Nanobody substitutions against DNA transformation protein

Target, DNA transformation protein: MPAIKAFLEHVLEKLTSLGPVTGRSMFGGFGVFHDEEMFGLISNDVLYLKADDSNREDYLSRGSSQYKPMPYFRVPDDVFENSEDLSRWAQKSVAIAHAPPKKKK

Starting nanobody, numbered sequentially along the chain: QVQLQESGGGLVQPGGSLRLSCAASGFTGKIYISSWVRQAPGEGREWVSFIFERTGEFYYADSVKGRFTIARDNVKNTLYLLMDSLKSDDTAVYYCAKHVYSDLGVPEAYWGQGTQVTVSS

All structures here, and every gain, loss or unchanged result, were computed rather than measured.

1. The first mutant combined Y32F, R54N and E108D. The binder's Tyr32 (CDR1) lay against target Met26, Phe33 and Met38, its Arg54 (CDR2) formed a salt bridge with target Glu37, and its Glu108 (CDR3) touched target Ser25. The set was predicted to weaken binding, so the start remained the baseline. No reliable pose emerged, although Phe could not have kept Tyr32's hydroxyl, the likely source of a hydrogen bond to the target's Met38 backbone.

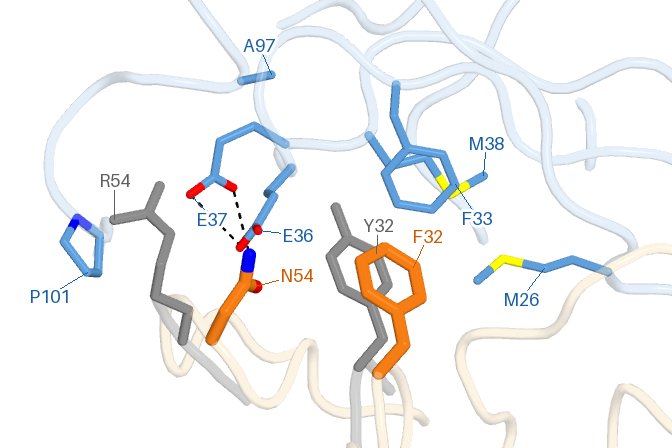
Y32F and R54N near target Phe33, Glu37 and Met38, with old side chains gray, new ones orange and target residues blue. The close-ups each come from a single predicted structure, whose polar contacts are dashed; the description keeps to bonds found in a majority of the models.

2. D103R and P107G changed two CDR3 residues that had no lasting target contact. Predicted affinity rose, and both entered the baseline. Arg103 found no regular partner and Gly107 only grazed target Ser25, but binder Tyr59 now met target Pro69, and binder His99 met target Met26. Removing proline may have let the loop settle, though neither substitution was tested alone.

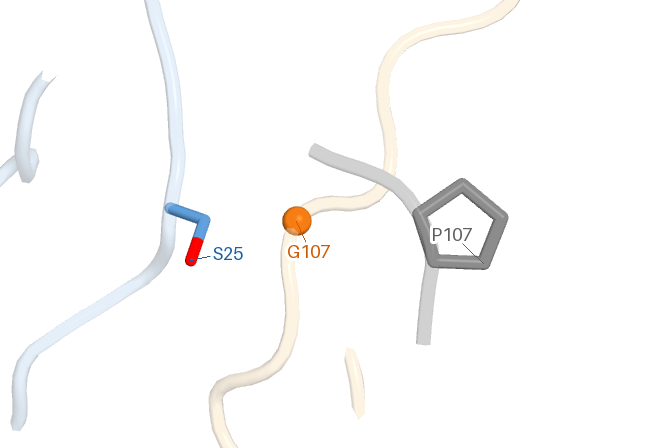
P107G beside target Ser25, with the old binder overlaid on the new pose.

3. A109D replaced a CDR3 alanine that did not consistently reach the target. It was predicted to strengthen binding greatly and was carried forward. Asp109 packed against target Met26 and Phe27 and hydrogen-bonded to the Phe27 backbone. A short carboxylate is well suited to accepting a bond from a backbone amide, and it probably helped hold this target loop in place.

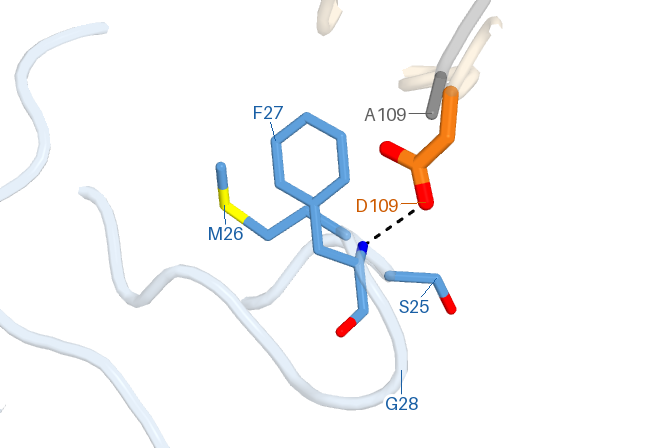
A109D beside the target stretch from Ser25 to Gly28.

4. Next came F50N and F58Y in CDR2, with G107R in CDR3. Phe50 rested on target Pro69 and Met70, Phe58 had no stable contact, and Gly107 skimmed target Arg24 and Ser25. Predicted affinity fell sharply, and the mutant was dropped. Its pose was too uncertain to interpret. A polar side chain on a hydrophobic patch, or added positive charge near target Arg24, could have been responsible.

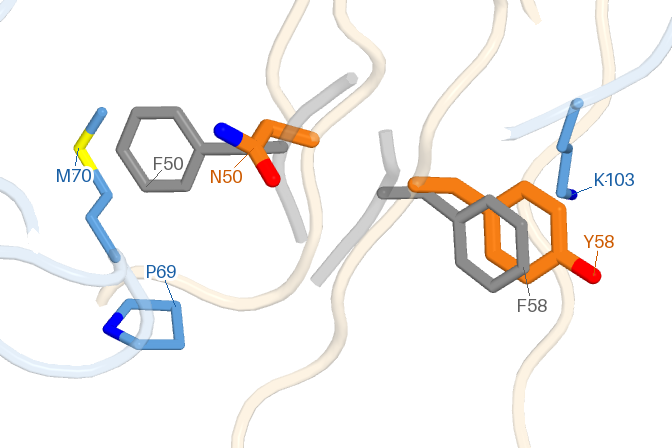
F50N and F58Y overlaid on the earlier pose, with target Pro69, Met70 and Lys103.

5. T55A and G105V altered the interface's edge, where Thr55 (CDR2) lightly touched target Ala99, Pro101 and Lys102, and Gly105 (CDR3) brushed target Arg24. The pair was predicted to be harmful and was not kept. Ala55 only grazed target Pro101, and Val105 had no persistent contact. Such small changes do not clearly explain the decline.

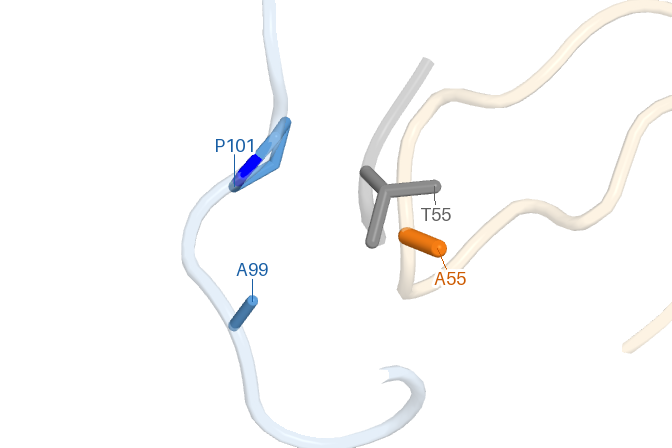
T55A near target Ala99 and Pro101.

6. G105W and D109L replaced the binder's glycine near target Arg24 and its aspartate bonded to the target's Phe27 backbone. A large predicted loss of affinity left the baseline in place. Neither new residue engaged the target, and binder Ala97 and Trp111 lost their packing on target Phe27. Leucine's side chain cannot accept a hydrogen bond, which may have loosened the surrounding contacts, though the bulky tryptophan could also have contributed.

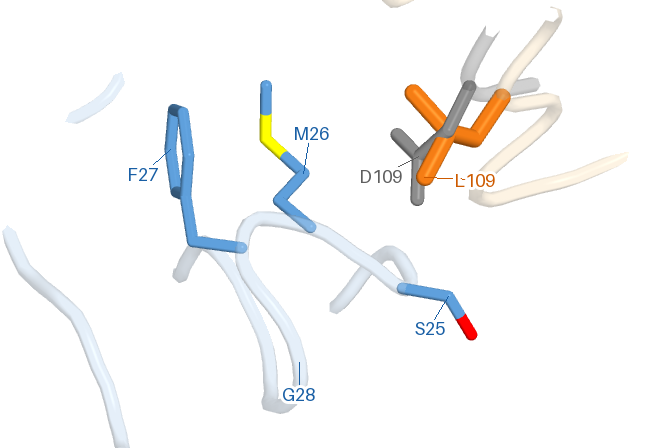
D109L beside target Met26 and Phe27.

7. H99L, G105Q and D109I all lay in CDR3, where His99 and Asp109 contacted target Met26 and Phe27, and Gly105 bordered target Arg24. Together they were predicted to weaken binding and were discarded. Ile109 kept the packing but not the backbone bond, while Leu99 and Gln105 made only faint contacts. Hydrophobic contact at 109 seemed insufficient, although the weaker packing at 99 offers another explanation.

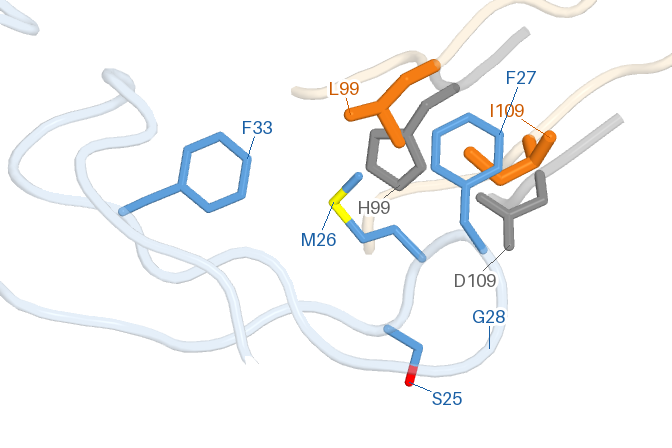
D109I and H99L with target Met26, Phe27 and Phe33.

8. Y101K and G107Q changed CDR3's Tyr101, which leaned on target Arg24 and Glu36, and Gly107, which skimmed target Arg24 and Ser25. The mutant was predicted to be very harmful and was set aside. Lys101 formed a salt bridge with target Asp35, and Gln107 hydrogen-bonded to target Thr22 and Arg24. However, the pose shifted, and binder Tyr32 lost its bonds to target Glu37 and Met38. The new polar contacts apparently did not compensate.

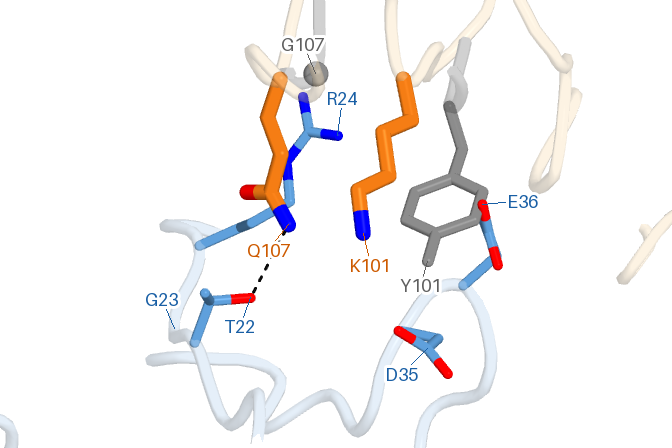
Y101K and G107Q near target Thr22, Arg24, Asp35 and Glu36, with the old binder overlaid on the new pose.

9. R54K came with G56Y in CDR2. Arg54 paired with target Glu37 and bonded to the backbone of target Ala97 and Ala99, while Gly56 had no regular partner. Predicted affinity fell, so neither was kept. Lys54 retained the salt bridge but bonded to the target's Glu36 backbone instead, and Tyr56 added no contact. Binder Tyr32 lost its bond to target Glu37, and binder Phe52 left target Tyr72, so the cost may have been indirect.

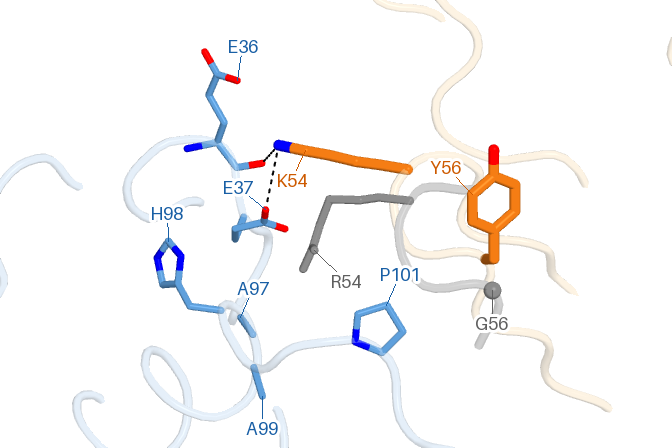
R54K and G56Y with target Glu36, Glu37, Ala97 and Ala99.

10. Y101S, G105D and D109E altered the CDR3 residues facing target Arg24 and Glu36 (Tyr101), Arg24 (Gly105), and Met26 and Phe27 (Asp109). They were predicted to weaken binding substantially, and the baseline stood. Ser101 hydrogen-bonded to target Glu36 but left Arg24, which Asp105 merely brushed, and Glu109 lacked the backbone bond. Losing the aromatic ring and lengthening the acid could both have mattered.

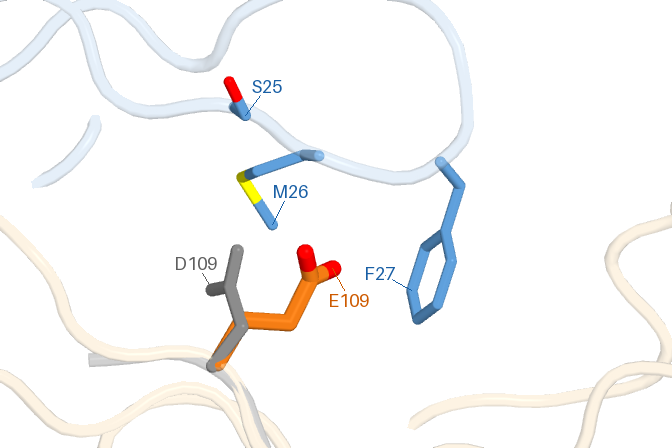
D109E near target Ser25, Met26 and Phe27, with the old binder overlaid on the new pose.

11. F58T, H99M and G105S followed. Phe58 had no lasting contact, His99 sat against target Met26 and Phe27, and Gly105 grazed target Arg24. The trio was predicted to be helpful and became the baseline. Met99 additionally reached target Phe33, Ser105 bonded through its backbone to target Arg24, and binder Arg103 gained a salt bridge with target Glu36. Thr58 remained uninvolved. Flexible methionine plausibly filled the hydrophobic patch better, but its contribution was not isolated.

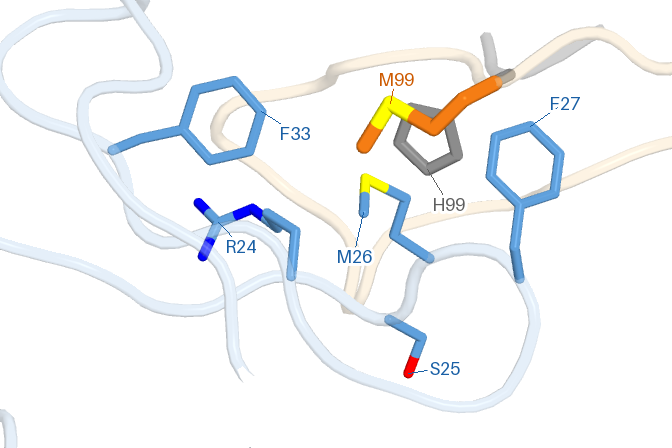
H99M with target Met26, Phe27 and Phe33.

12. V106T changed a CDR3 valine whose backbone hydrogen-bonded to that of target Ser25. It was predicted to be harmless but offered no clear gain, so valine stayed. Thr106 made the same bond, presumably because a similarly shaped side chain left the main chain undisturbed.

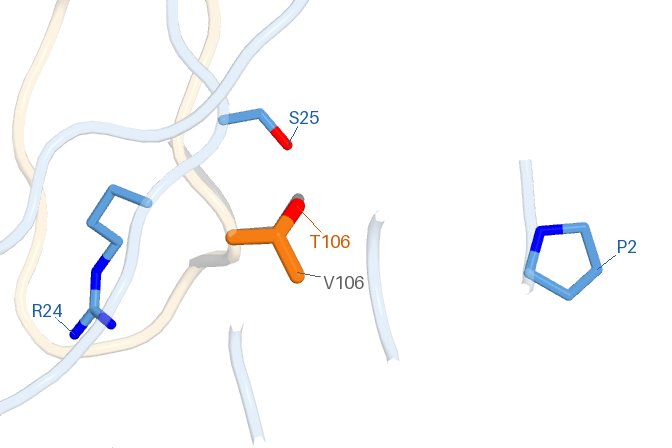
V106T near target Pro2, Arg24 and Ser25.

13. F50L and R54H replaced the binder's ring on target Pro69, Met70 and Pro71 and its arginine paired with target Glu37. Predicted affinity was essentially level, and the baseline was retained. Leu50 still covered target Pro69 and Met70, while His54 hydrogen-bonded to target Glu37. Unless opposing effects cancelled, neither the ring nor arginine's salt bridge and backbone bonds were essential.

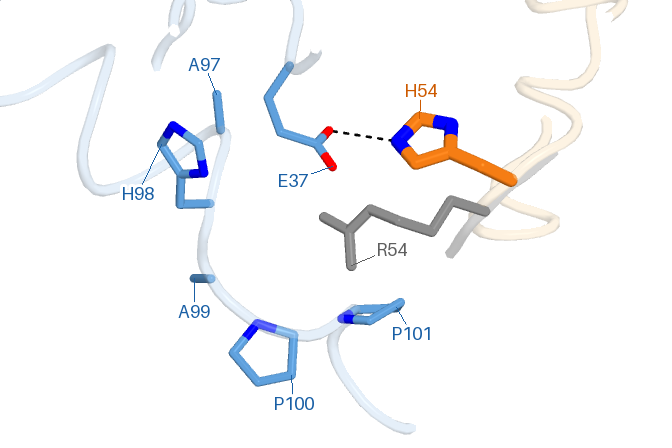
R54H with target Glu37 and Ala97 through Pro101.

14. Y59V shortened a CDR2 side chain lying across target Pro69 and Pro71. Predicted affinity dropped steeply, and tyrosine was kept. Val59 reached only Pro69, and binder Ile33 lost contact with target Met38. Aromatic rings stack well against proline, and valine was probably too short to span both.

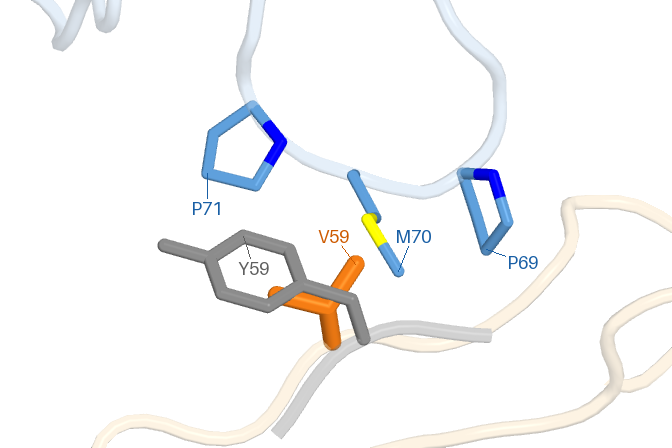
Y59V beside target Pro69, Met70 and Pro71.

15. F52D, M99H and R103L were combined. Phe52 (CDR2) contacted target Pro71 and Tyr72, Met99 covered target Met26, Phe27 and Phe33, and Arg103 engaged target Arg24 and Glu36. This mutant was predicted to be strongly harmful and went no further. Asp52 and Leu103 made no stable contacts, and His99 fell short of target Phe33. Lost hydrophobic packing and the missing salt bridge may have shared the blame.

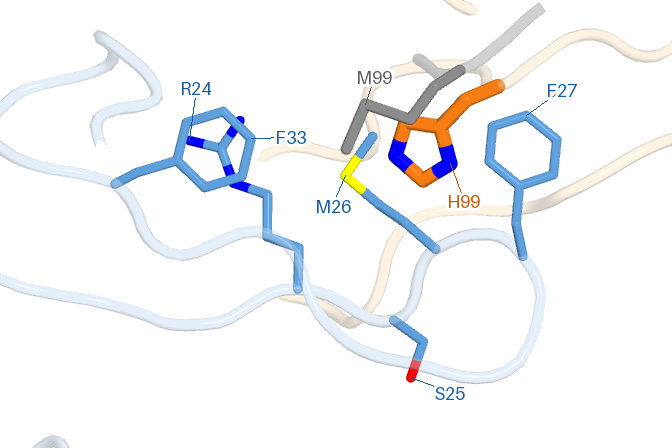
M99H near target Met26, Phe27 and Phe33.

16. Y32L replaced the CDR1 tyrosine that packed against target Phe33, Glu37 and Met38 and hydrogen-bonded to the latter two. The substitution was predicted to weaken binding and was not adopted. Leu32 held only target Phe33, suggesting that this partly polar site benefited from tyrosine's reach and hydroxyl.

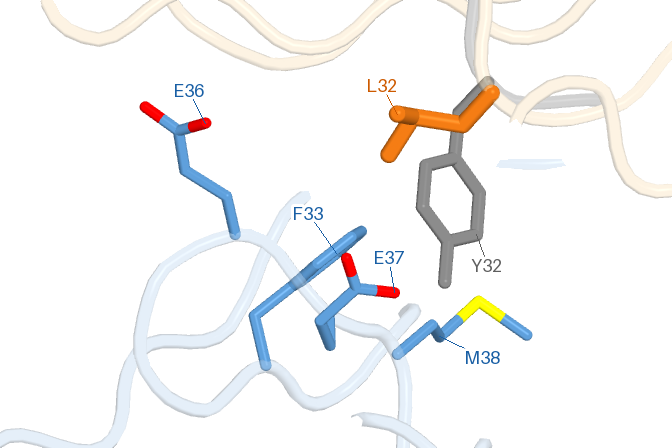
Y32L with target Phe33, Glu37 and Met38.

17. M99H, V106T and D109E changed CDR3 residues that respectively covered the target's Met26, Phe27 and Phe33, bonded to its Ser25 backbone, and bonded to its Phe27 backbone. Predicted affinity fell markedly, leaving the baseline unchanged. His99 missed target Phe33 and Thr106 lost the Ser25 bond. Glu109 kept its bond, but binder Trp111 left target Phe27. Since V106T alone was tolerated, the other substitutions were the likelier causes.

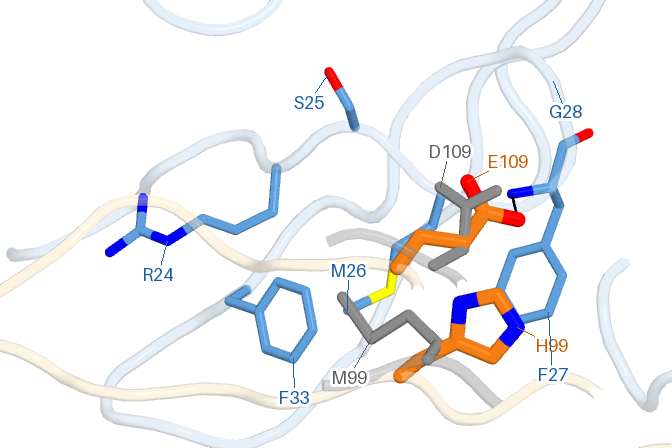
M99H and D109E near target Met26, Phe27 and Phe33.

18. M99V and R103Q replaced the binder's methionine on that same hydrophobic patch and its arginine paired with target Glu36. The pair was predicted to weaken binding severely and was rejected. Val99 did not reach target Phe33, Gln103 had no consistent partner, and binder Tyr32 lost its hydrogen bonds. These CDR3 residues may therefore have helped position CDR1 as well.

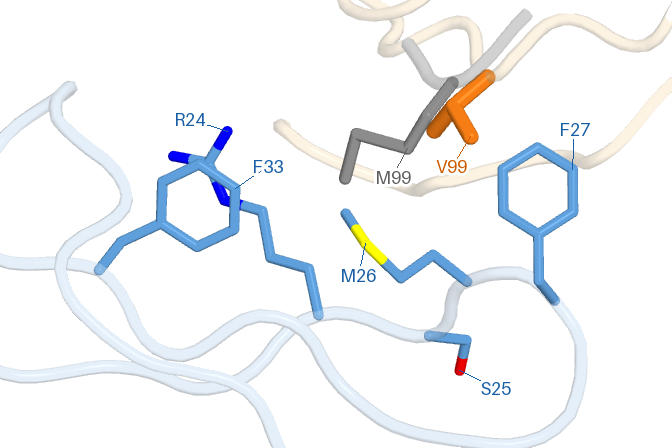
M99V beside target Met26, Phe27 and Phe33.

The best design overall was mutant 11, which carried F58T, H99M, D103R, G105S, P107G and A109D. Its interface was modelled with confidence, and it was predicted to bind far better than the start.

Final sequence: QVQLQESGGGLVQPGGSLRLSCAASGFTGKIYISSWVRQAPGEGREWVSFIFERTGETYYADSVKGRFTIARDNVKNTLYLLMDSLKSDDTAVYYCAKMVYSRLSVGEDYWGQGTQVTVSS

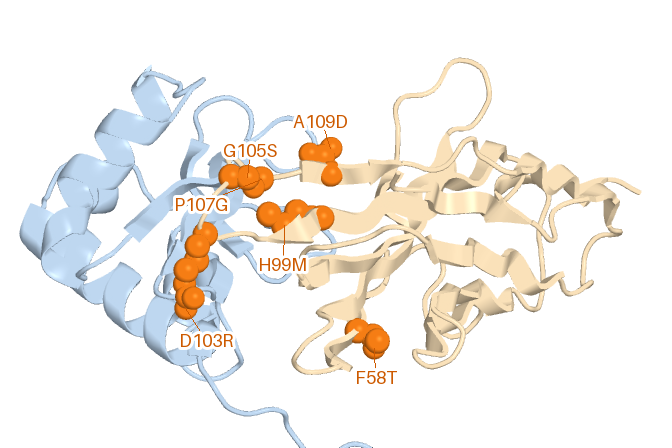
The final complex, with the target pale blue, the binder pale orange and side chains that differ from the start as orange spheres.

The predictions favored a binder that surrounds target Met26 and Phe27. The clearest gain came from binder Asp109, a short acid that bonded to this loop's backbone. Beside it, the binder's long, hydrophobic Met99 extended to target Phe33, while its Trp47, Ala97 and Trp111 packed around target Phe27. The target's Pro69 to Tyr72 stretch suited rings at binder positions 59 and probably 52, with Phe or Leu at 50. Target Glu36 and Glu37 suited hydrogen-bond donors and positive charge, supplied by binder Tyr32, Arg103 and Arg or His at 54. Binder Tyr101 lay against target Arg24, and the CDR3 backbone bonded to target Arg24 and Ser25.

The predictions argued against trading binder Tyr32 or Tyr59 for smaller aliphatic residues. With less certainty, because the substitutions came in groups, they also disfavored Leu, Ile or Glu at 109, His, Leu or Val at 99, small polar residues at 50 or 52, and removing Tyr101 or Arg103.